Student: The target is a DUF2218 domain-containing protein from Demequina, possibly a single domain of it: MTSTLTGRAATDRAARYAKQLCSHLGRKLDTAFDADTGIGTIVRGGSVATLTCTGTALEIAVTAPTQDDLLALMAVTQNHLERFGEKNELVCVWDDATFLDEYEALRAEMNARRAADRAARDAEQPTEG

The starting binder is an antibody Fv: VH: QVQLVQSGAEVKKPGASVKVSCKASGYTITSHNIHWVRQAPGQGLEWMGYIYRYNGLTKYHQNFKDRVTMTRDTSISTAYMELSRLRSDDTAVYYCARRSDEQLGANALAYWGQGTTVTVSS VL: DIVMSQSPSSLSASVGDRVTITCKSSQSLLFSRLDRNALAWYQQKPGKSPKLLIYWASTLESGVPDRFSGSGSGTDFTLTISSLQPEDFATYYCQQNRRGITFGQGTKLEIK

Here is the predicted structure of the unmutated complex.
């Protein structure tokens, strides 16, 4: 059974962010961005995120075989996109409340682990005067 | 300090509607979902639904979806739950609740309003 | 809905006793990618709002005494109070957040 969820990030720089996202994630995932059509894809196992550029937004559709796979690719996509667009206050907003409470809990735990891993790494390195 | 302060007790007749308010302070109301949970006398907790922080989309439990409306007014930092076509078995304490901050307790409801008693009787 | 079943429904115990309350879900609560179970425990005293004790099955909420602990994974979870105090007599609820939110029916802990 497949699930699809859509969202968007309001921006006049959609193509720039889509290209950046596909390039960055392409180091470990199968990605492509077609500048002529403004369409990008990010493939992770059986899941696909499709990026569609408009003049006012980057539109995102995530399709996955399970809810867990859906939430995982949503989180990866949103986290990287918002990091890239931090200076422009880019926010990814999803269009369906069905999964969002569970998603927000999962994303918060992912972020907490990332912060804890960074803190542990920093504590192991010598400090310099 | 995060606080959720609810409106006062209500007495209603069957067939009426009730609208309970939940005023948030100590944080920006759009930064977290607001959940509604009720508890009938001597019974357990029953989740009713929530309103999504970013755009006000809602998810309602199937038992309530025909009769419940959850809204918010961000200008006064207040969420609302309205239950229509009240029955005597809707007599309960109604709570609003919010999850913990992102770093702690993200999957669980850490902040609760004081509860609003709604009594439905003829 | 994921059904949450608590056992026992009520329990009598004395101050100083070790108490165990179990919670079973009809489906796994594990987010396998995170190795986290979407399970929380609450304490509720008469006339009061629920108080969060434990989240992610085993993580203690800030300000909760360390005599409370949670364990379990998948479908079977346990709340343990290692040495009961007078203030621990209350009703306890488990809650899942793996698929929406549902609560167990509650376990009433009474003084013997």

How does it sit?

Tutor: Every structure and binding outcome here is computed, not measured. Numbering runs sequentially along each chain, without an antibody scheme.

The heavy chain's CDR-H2 lies along the target's V93–T98 loop. On the following helix, target D101 is surrounded by heavy-chain H35, Y50 and R99. The light chain's CDR-L1 covers target A72, L106 and E109, while CDR-L3 reaches Q67 and D68. This design is our first template, and any mutant that improves on the template replaces it.

Student: What does heavy-chain Y52F do?

Tutor: The tyrosine rests against target L100. Removing its hydroxyl makes predicted binding much weaker, and no reliable pose emerges. A polar group may matter here, though the starting contact doesn't explain the loss.

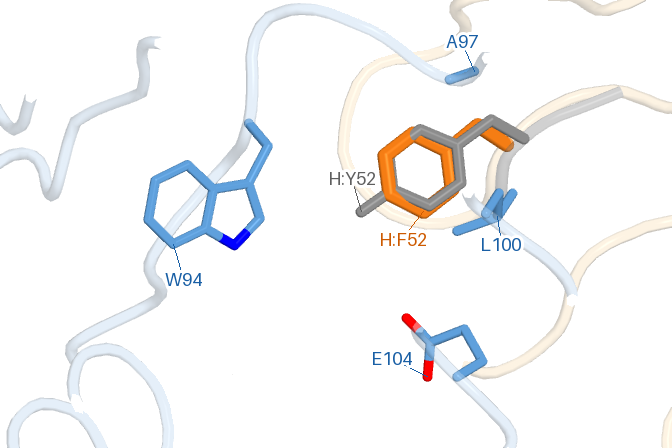
Heavy-chain Y52F near target L100 and E104, with the old side chain gray, the new orange and target residues blue. These views use one predicted model apiece and draw its polar contacts as dashes; the text follows the consensus of the predictions, so the two can differ.

Student: And light-chain R33F?

Tutor: The arginine touches target A72 and forms a salt bridge with D69, but lies near positively charged R44. Predicted affinity increases greatly, so this becomes the template. Phenylalanine packs against target A72 and L106, suggesting that nonpolar contact and relief from repulsion outweigh the salt bridge.

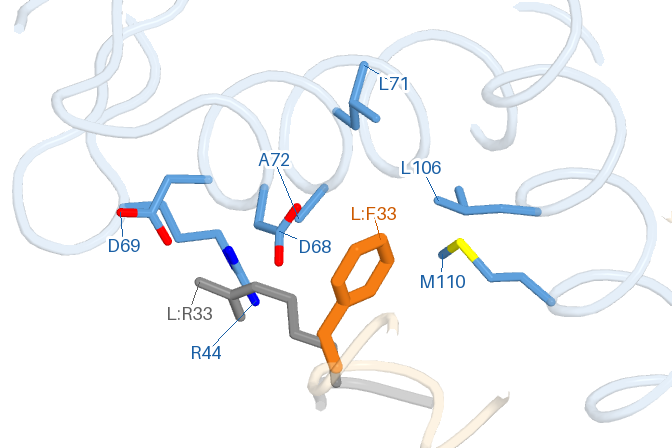
Light-chain R33F with target R44, D69, A72 and L106.

Student: What about heavy-chain N33D and K59R with light-chain L34F?

Tutor: Heavy-chain N33 hydrogen-bonds to target D101, and heavy-chain K59 to the backbone of target T98. Light-chain L34 nestles among target L106, E109, M110 and R113. The combination is predicted to impair binding severely, leaving no dependable pose. Aspartate might repel target D101, or phenylalanine crowd the helix, but neither effect is isolated.

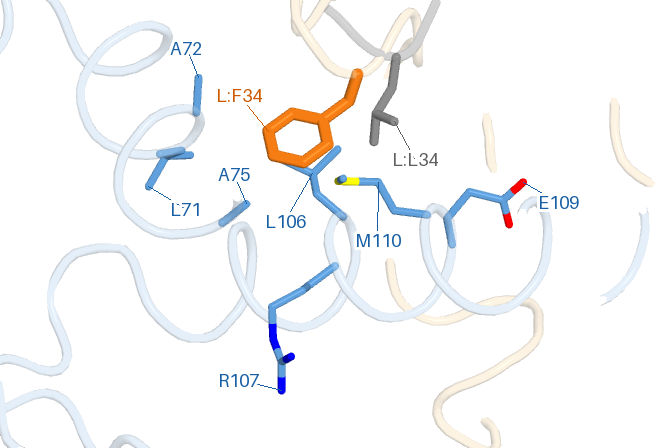
Light-chain L34F with target L106, E109 and M110.

Student: How do heavy-chain Y54V and L104M fare with light-chain R98K?

Tutor: The tyrosine contacts target V91 and V93, the leucine grazes A108, and the arginine pairs with D68. Predicted binding is stronger, and all three mutations carry forward. Valine retains target V93, methionine only brushes the helix, and the lysine residue keeps the salt bridge while its backbone hydrogen-bonds to target Q67. Heavy-chain Y52 also gains packing and a hydrogen bond with target E104. Any of these could contribute.

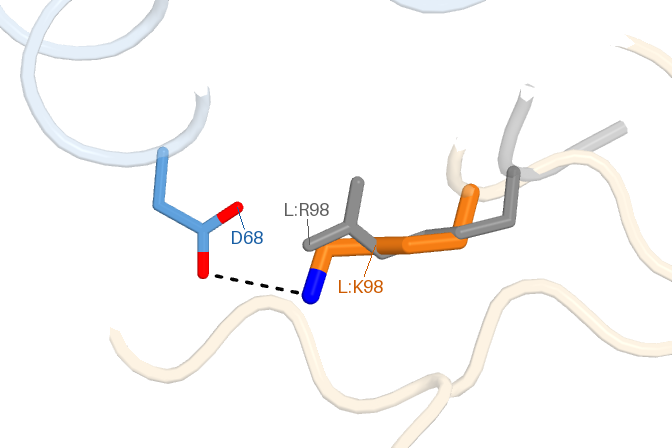
Light-chain R98K beside target D68.

Student: What happens with heavy-chain Y50H?

Tutor: This tyrosine lies against target A97 and D101 and hydrogen-bonds to the target's backbone. Predicted affinity decreases sharply, and the pose becomes uncertain. Histidine is probably too short to reproduce those interactions.

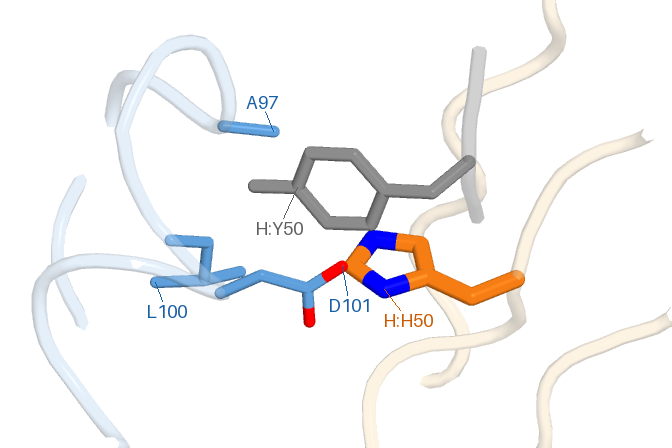
Heavy-chain Y50H with target A97, L100 and D101.

Student: And heavy-chain Y50I and R99H with light-chain K98H?

Tutor: Besides that tyrosine's contacts, this involves the arginine's salt bridge to target D101 and the lysine's to D68. The mutant is computed to be highly unfavorable and cannot be placed reliably. Mostly neutral histidines likely make poor partners for these acids, and isoleucine has no hydroxyl, but the effects can't be separated.

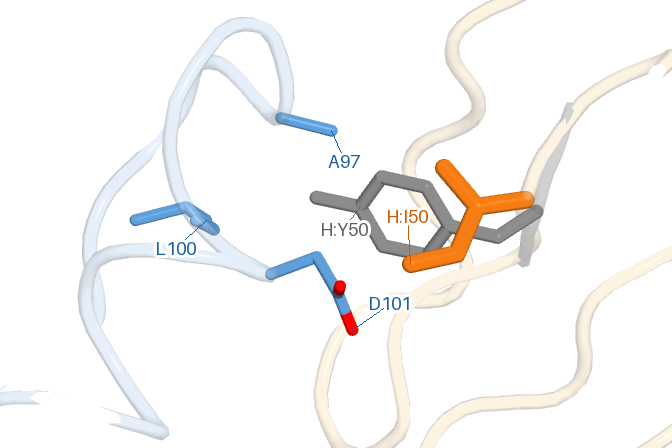
Heavy-chain Y50I overlaid on the template's pose, with target A97, L100 and D101.

Student: What about reverting with light-chain K98R alone?

Tutor: The lysine residue contacts target Q67 and D68. Reversion is predicted to weaken binding. Arginine keeps the D68 salt bridge but loses the backbone hydrogen bond to Q67, which may explain lysine's advantage in this template.

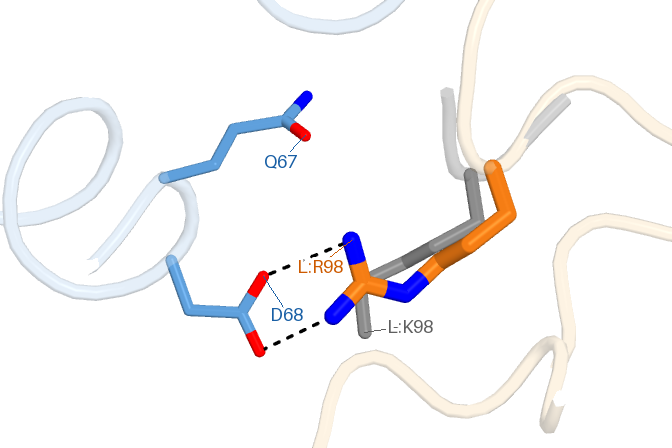
Light-chain K98R with target Q67 and D68.

Student: How about heavy-chain H35Y and Y52P with light-chain F33Y?

Tutor: The histidine hydrogen-bonds to target D101, the tyrosine meets L100 and E104, and the phenylalanine touches A72 and L106. Predicted binding is far weaker, without a trustworthy pose. Proline may distort CDR-H2, or the larger ring at heavy-chain 35 may crowd target D101.

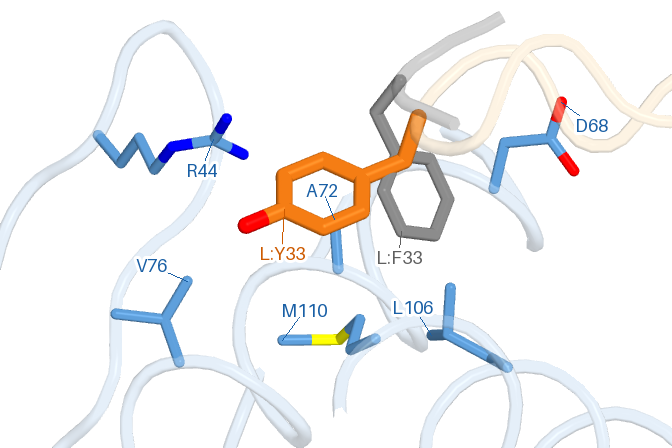
Light-chain F33Y with target D68, A72 and L106.

Student: And heavy-chain L57G with light-chain F31P and L34R?

Tutor: Heavy-chain L57 covers target D95 and D96. Light-chain F31 touches target L71 and L106, and light-chain L34 lies along the target helix from L106 to R113. These mutations are predicted to weaken binding greatly. No convincing pose remains, plausibly because several nonpolar contacts disappear together.

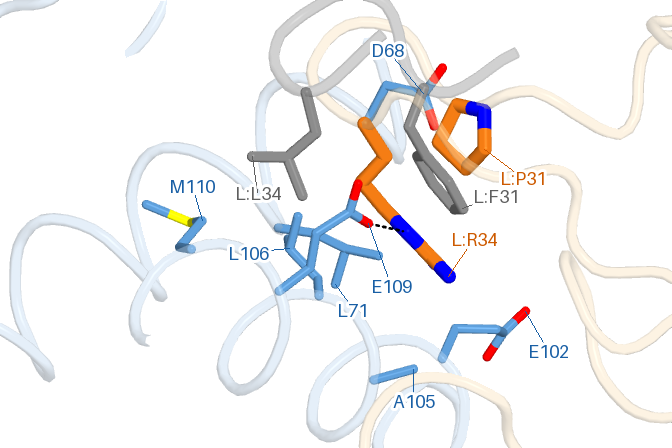
Light-chain L34R and F31P with target L71, L106, E109 and M110.

Student: What does heavy-chain Q103N do alongside light-chain A38Y and K98R?

Tutor: The glutamine touches target A112, the alanine has no stable contact, and the lysine engages Q67 and D68. The set is predicted to improve binding and becomes the template.

Heavy-chain N103 makes no lasting contact, light-chain Y38 reaches target A105, and light-chain R98 still pairs with target D68. Heavy-chain N107 gains hydrogen bonds to target D101, and heavy-chain R99 a salt bridge to target E104, although some packing is lost elsewhere. Since light-chain K98R alone is computed to be unfavorable, the benefit probably comes from one or both other mutations.

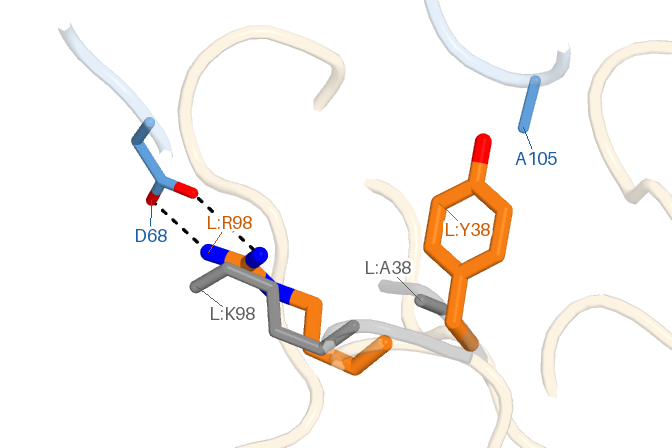
Light-chain K98R and A38Y with target D68 and A105.

Student: What about heavy-chain Y52H?

Tutor: The tyrosine sits against target L100 and E104, hydrogen-bonding to the latter. Predicted affinity decreases. Histidine preserves those contacts, but its neighbors' contacts shift, and heavy-chain N55 loses its hydrogen bond to target W94's backbone. Perhaps tyrosine's size and polarity together seat the loop, which would also fit the phenylalanine result.

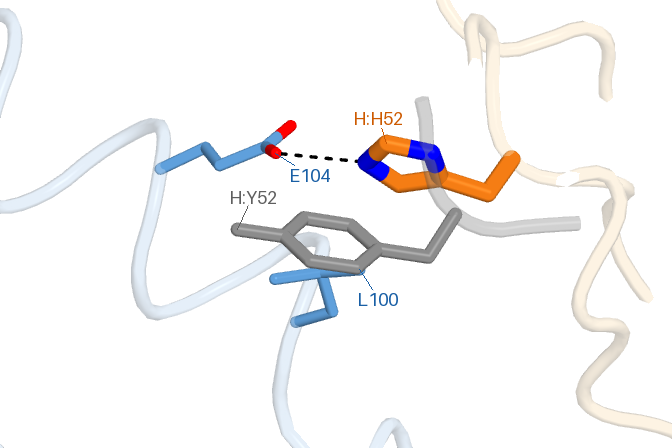
Heavy-chain Y52H with target L100 and E104.

Student: And light-chain F33Y by itself?

Tutor: In this template, phenylalanine touches target A72. Predicted binding is essentially unchanged, so phenylalanine stays. Tyrosine adds contact with target D68 and a hydrogen bond to D69, which may only repay the cost of taking polar groups out of water.

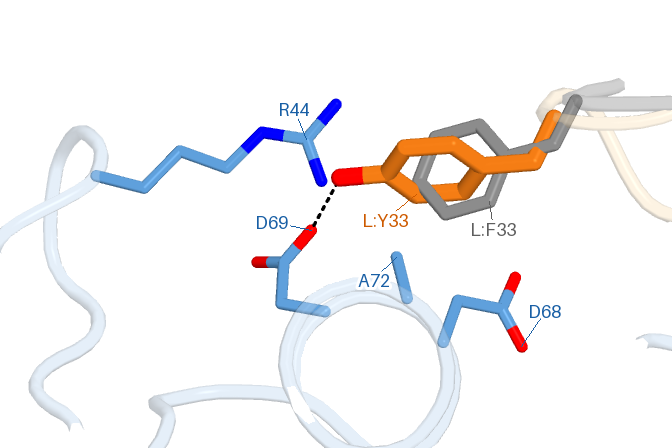
Light-chain F33Y with target D68, D69 and A72.

Student: What if light-chain F33Y, R36K and Y38V come together?

Tutor: The phenylalanine meets target A72, the arginine pairs with E109 near R113, and the tyrosine covers A105. Predicted affinity decreases greatly. The new tyrosine makes the same contacts as it does alone, and lysine keeps the salt bridge, but valine merely grazes target L106. Heavy-chain bonds to target W94, T98 and E104 are also lost. With light-chain F33Y neutral alone, the two shortened side chains are the likelier causes.

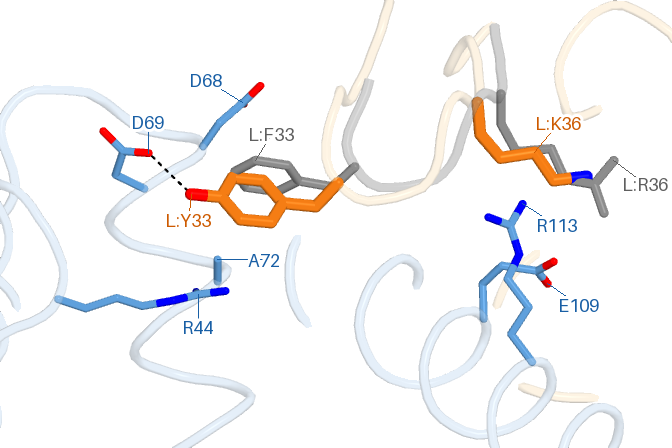
Light-chain F33Y and R36K with target D69, A72, E109 and R113.

Student: How do heavy-chain K59Y and R99K fare with light-chain F31V?

Tutor: The lysine hydrogen-bonds to target T98's backbone, the arginine pairs with E104, and the phenylalanine contacts D68 and L106. This mutant is computed to be unfavorable. Tyrosine packs without that hydrogen bond, the new lysine pairs with target D101 instead, and valine hardly reaches the target. Heavy-chain N107 also loses its bonds to target D101. These losses apparently outweigh contacts gained elsewhere.

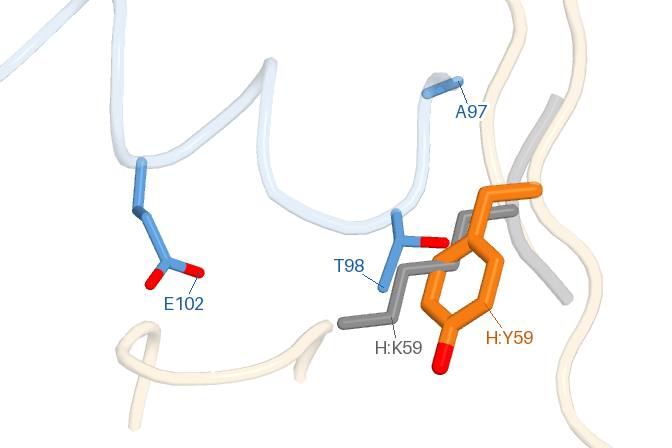
Heavy-chain K59Y with target A97, T98 and E102.

Student: And light-chain F33G, L34K and R98T?

Tutor: The phenylalanine touches target A72, the leucine contacts L106, E109 and R113, and the arginine pairs with D68. Predicted binding is much weaker, with no reliable placement. Losing nonpolar packing and a salt bridge together is a plausible cause.

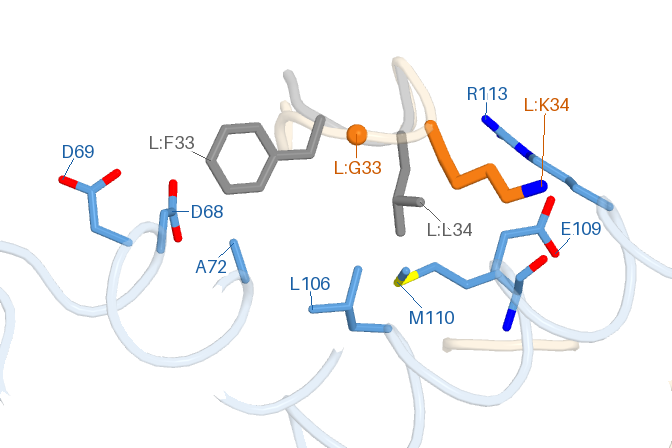
Light-chain L34K and F33G overlaid on the template's pose, with target A72, L106, E109 and R113.

Student: Which design ranks highest overall?

Tutor: The one carrying heavy-chain Y54V, Q103N and L104M with light-chain R33F and A38Y, and with light-chain 98 back to arginine. Its predicted binding is much stronger than the starting design's, and its interface is confidently modelled: VH: QVQLVQSGAEVKKPGASVKVSCKASGYTITSHNIHWVRQAPGQGLEWMGYIYRVNGLTKYHQNFKDRVTMTRDTSISTAYMELSRLRSDDTAVYYCARRSDENMGANALAYWGQGTTVTVSS VL: DIVMSQSPSSLSASVGDRVTITCKSSQSLLFSFLDRNYLAWYQQKPGKSPKLLIYWASTLESGVPDRFSGSGSGTDFTLTISSLQPEDFATYYCQQNRRGITFGQGTKLEIK

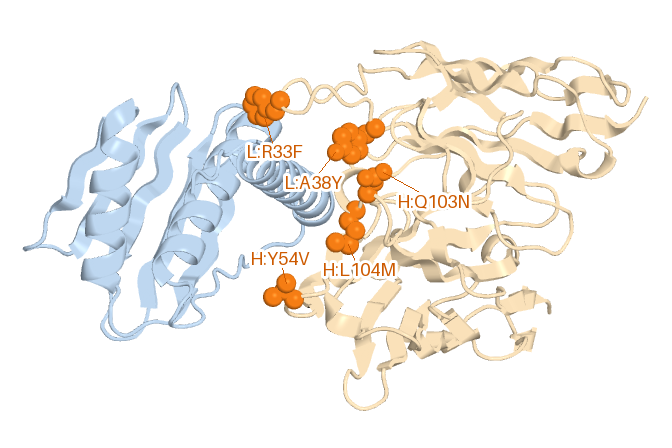
The final complex, with the target pale blue, the binder pale orange and side chains differing from the start as orange spheres.

Student: What does this target want from a binder?

Tutor: The predictions favor hydrogen-bonding side chains around target D101, from heavy-chain N33, H35, Y50 and N107, and positive partners for its other acids: heavy-chain R53 and R99 for target E104, light-chain R36 for target E109, and light-chain 98 and 99 for target D68. Heavy-chain V54, N55, L57 and K59 hold the target's loop through packing and bonds to its backbone.

They also favor an uncharged aromatic ring at light-chain 33 over target A72. Combined mutants suggest, less directly, keeping nonpolar light-chain F31 and L34 against target L106, and a large side chain at light-chain 38 to reach target A105. They argue against replacing the tyrosines at heavy-chain 50 and 52, placing arginine beside target R44, or stripping away the CDR-L1 packing.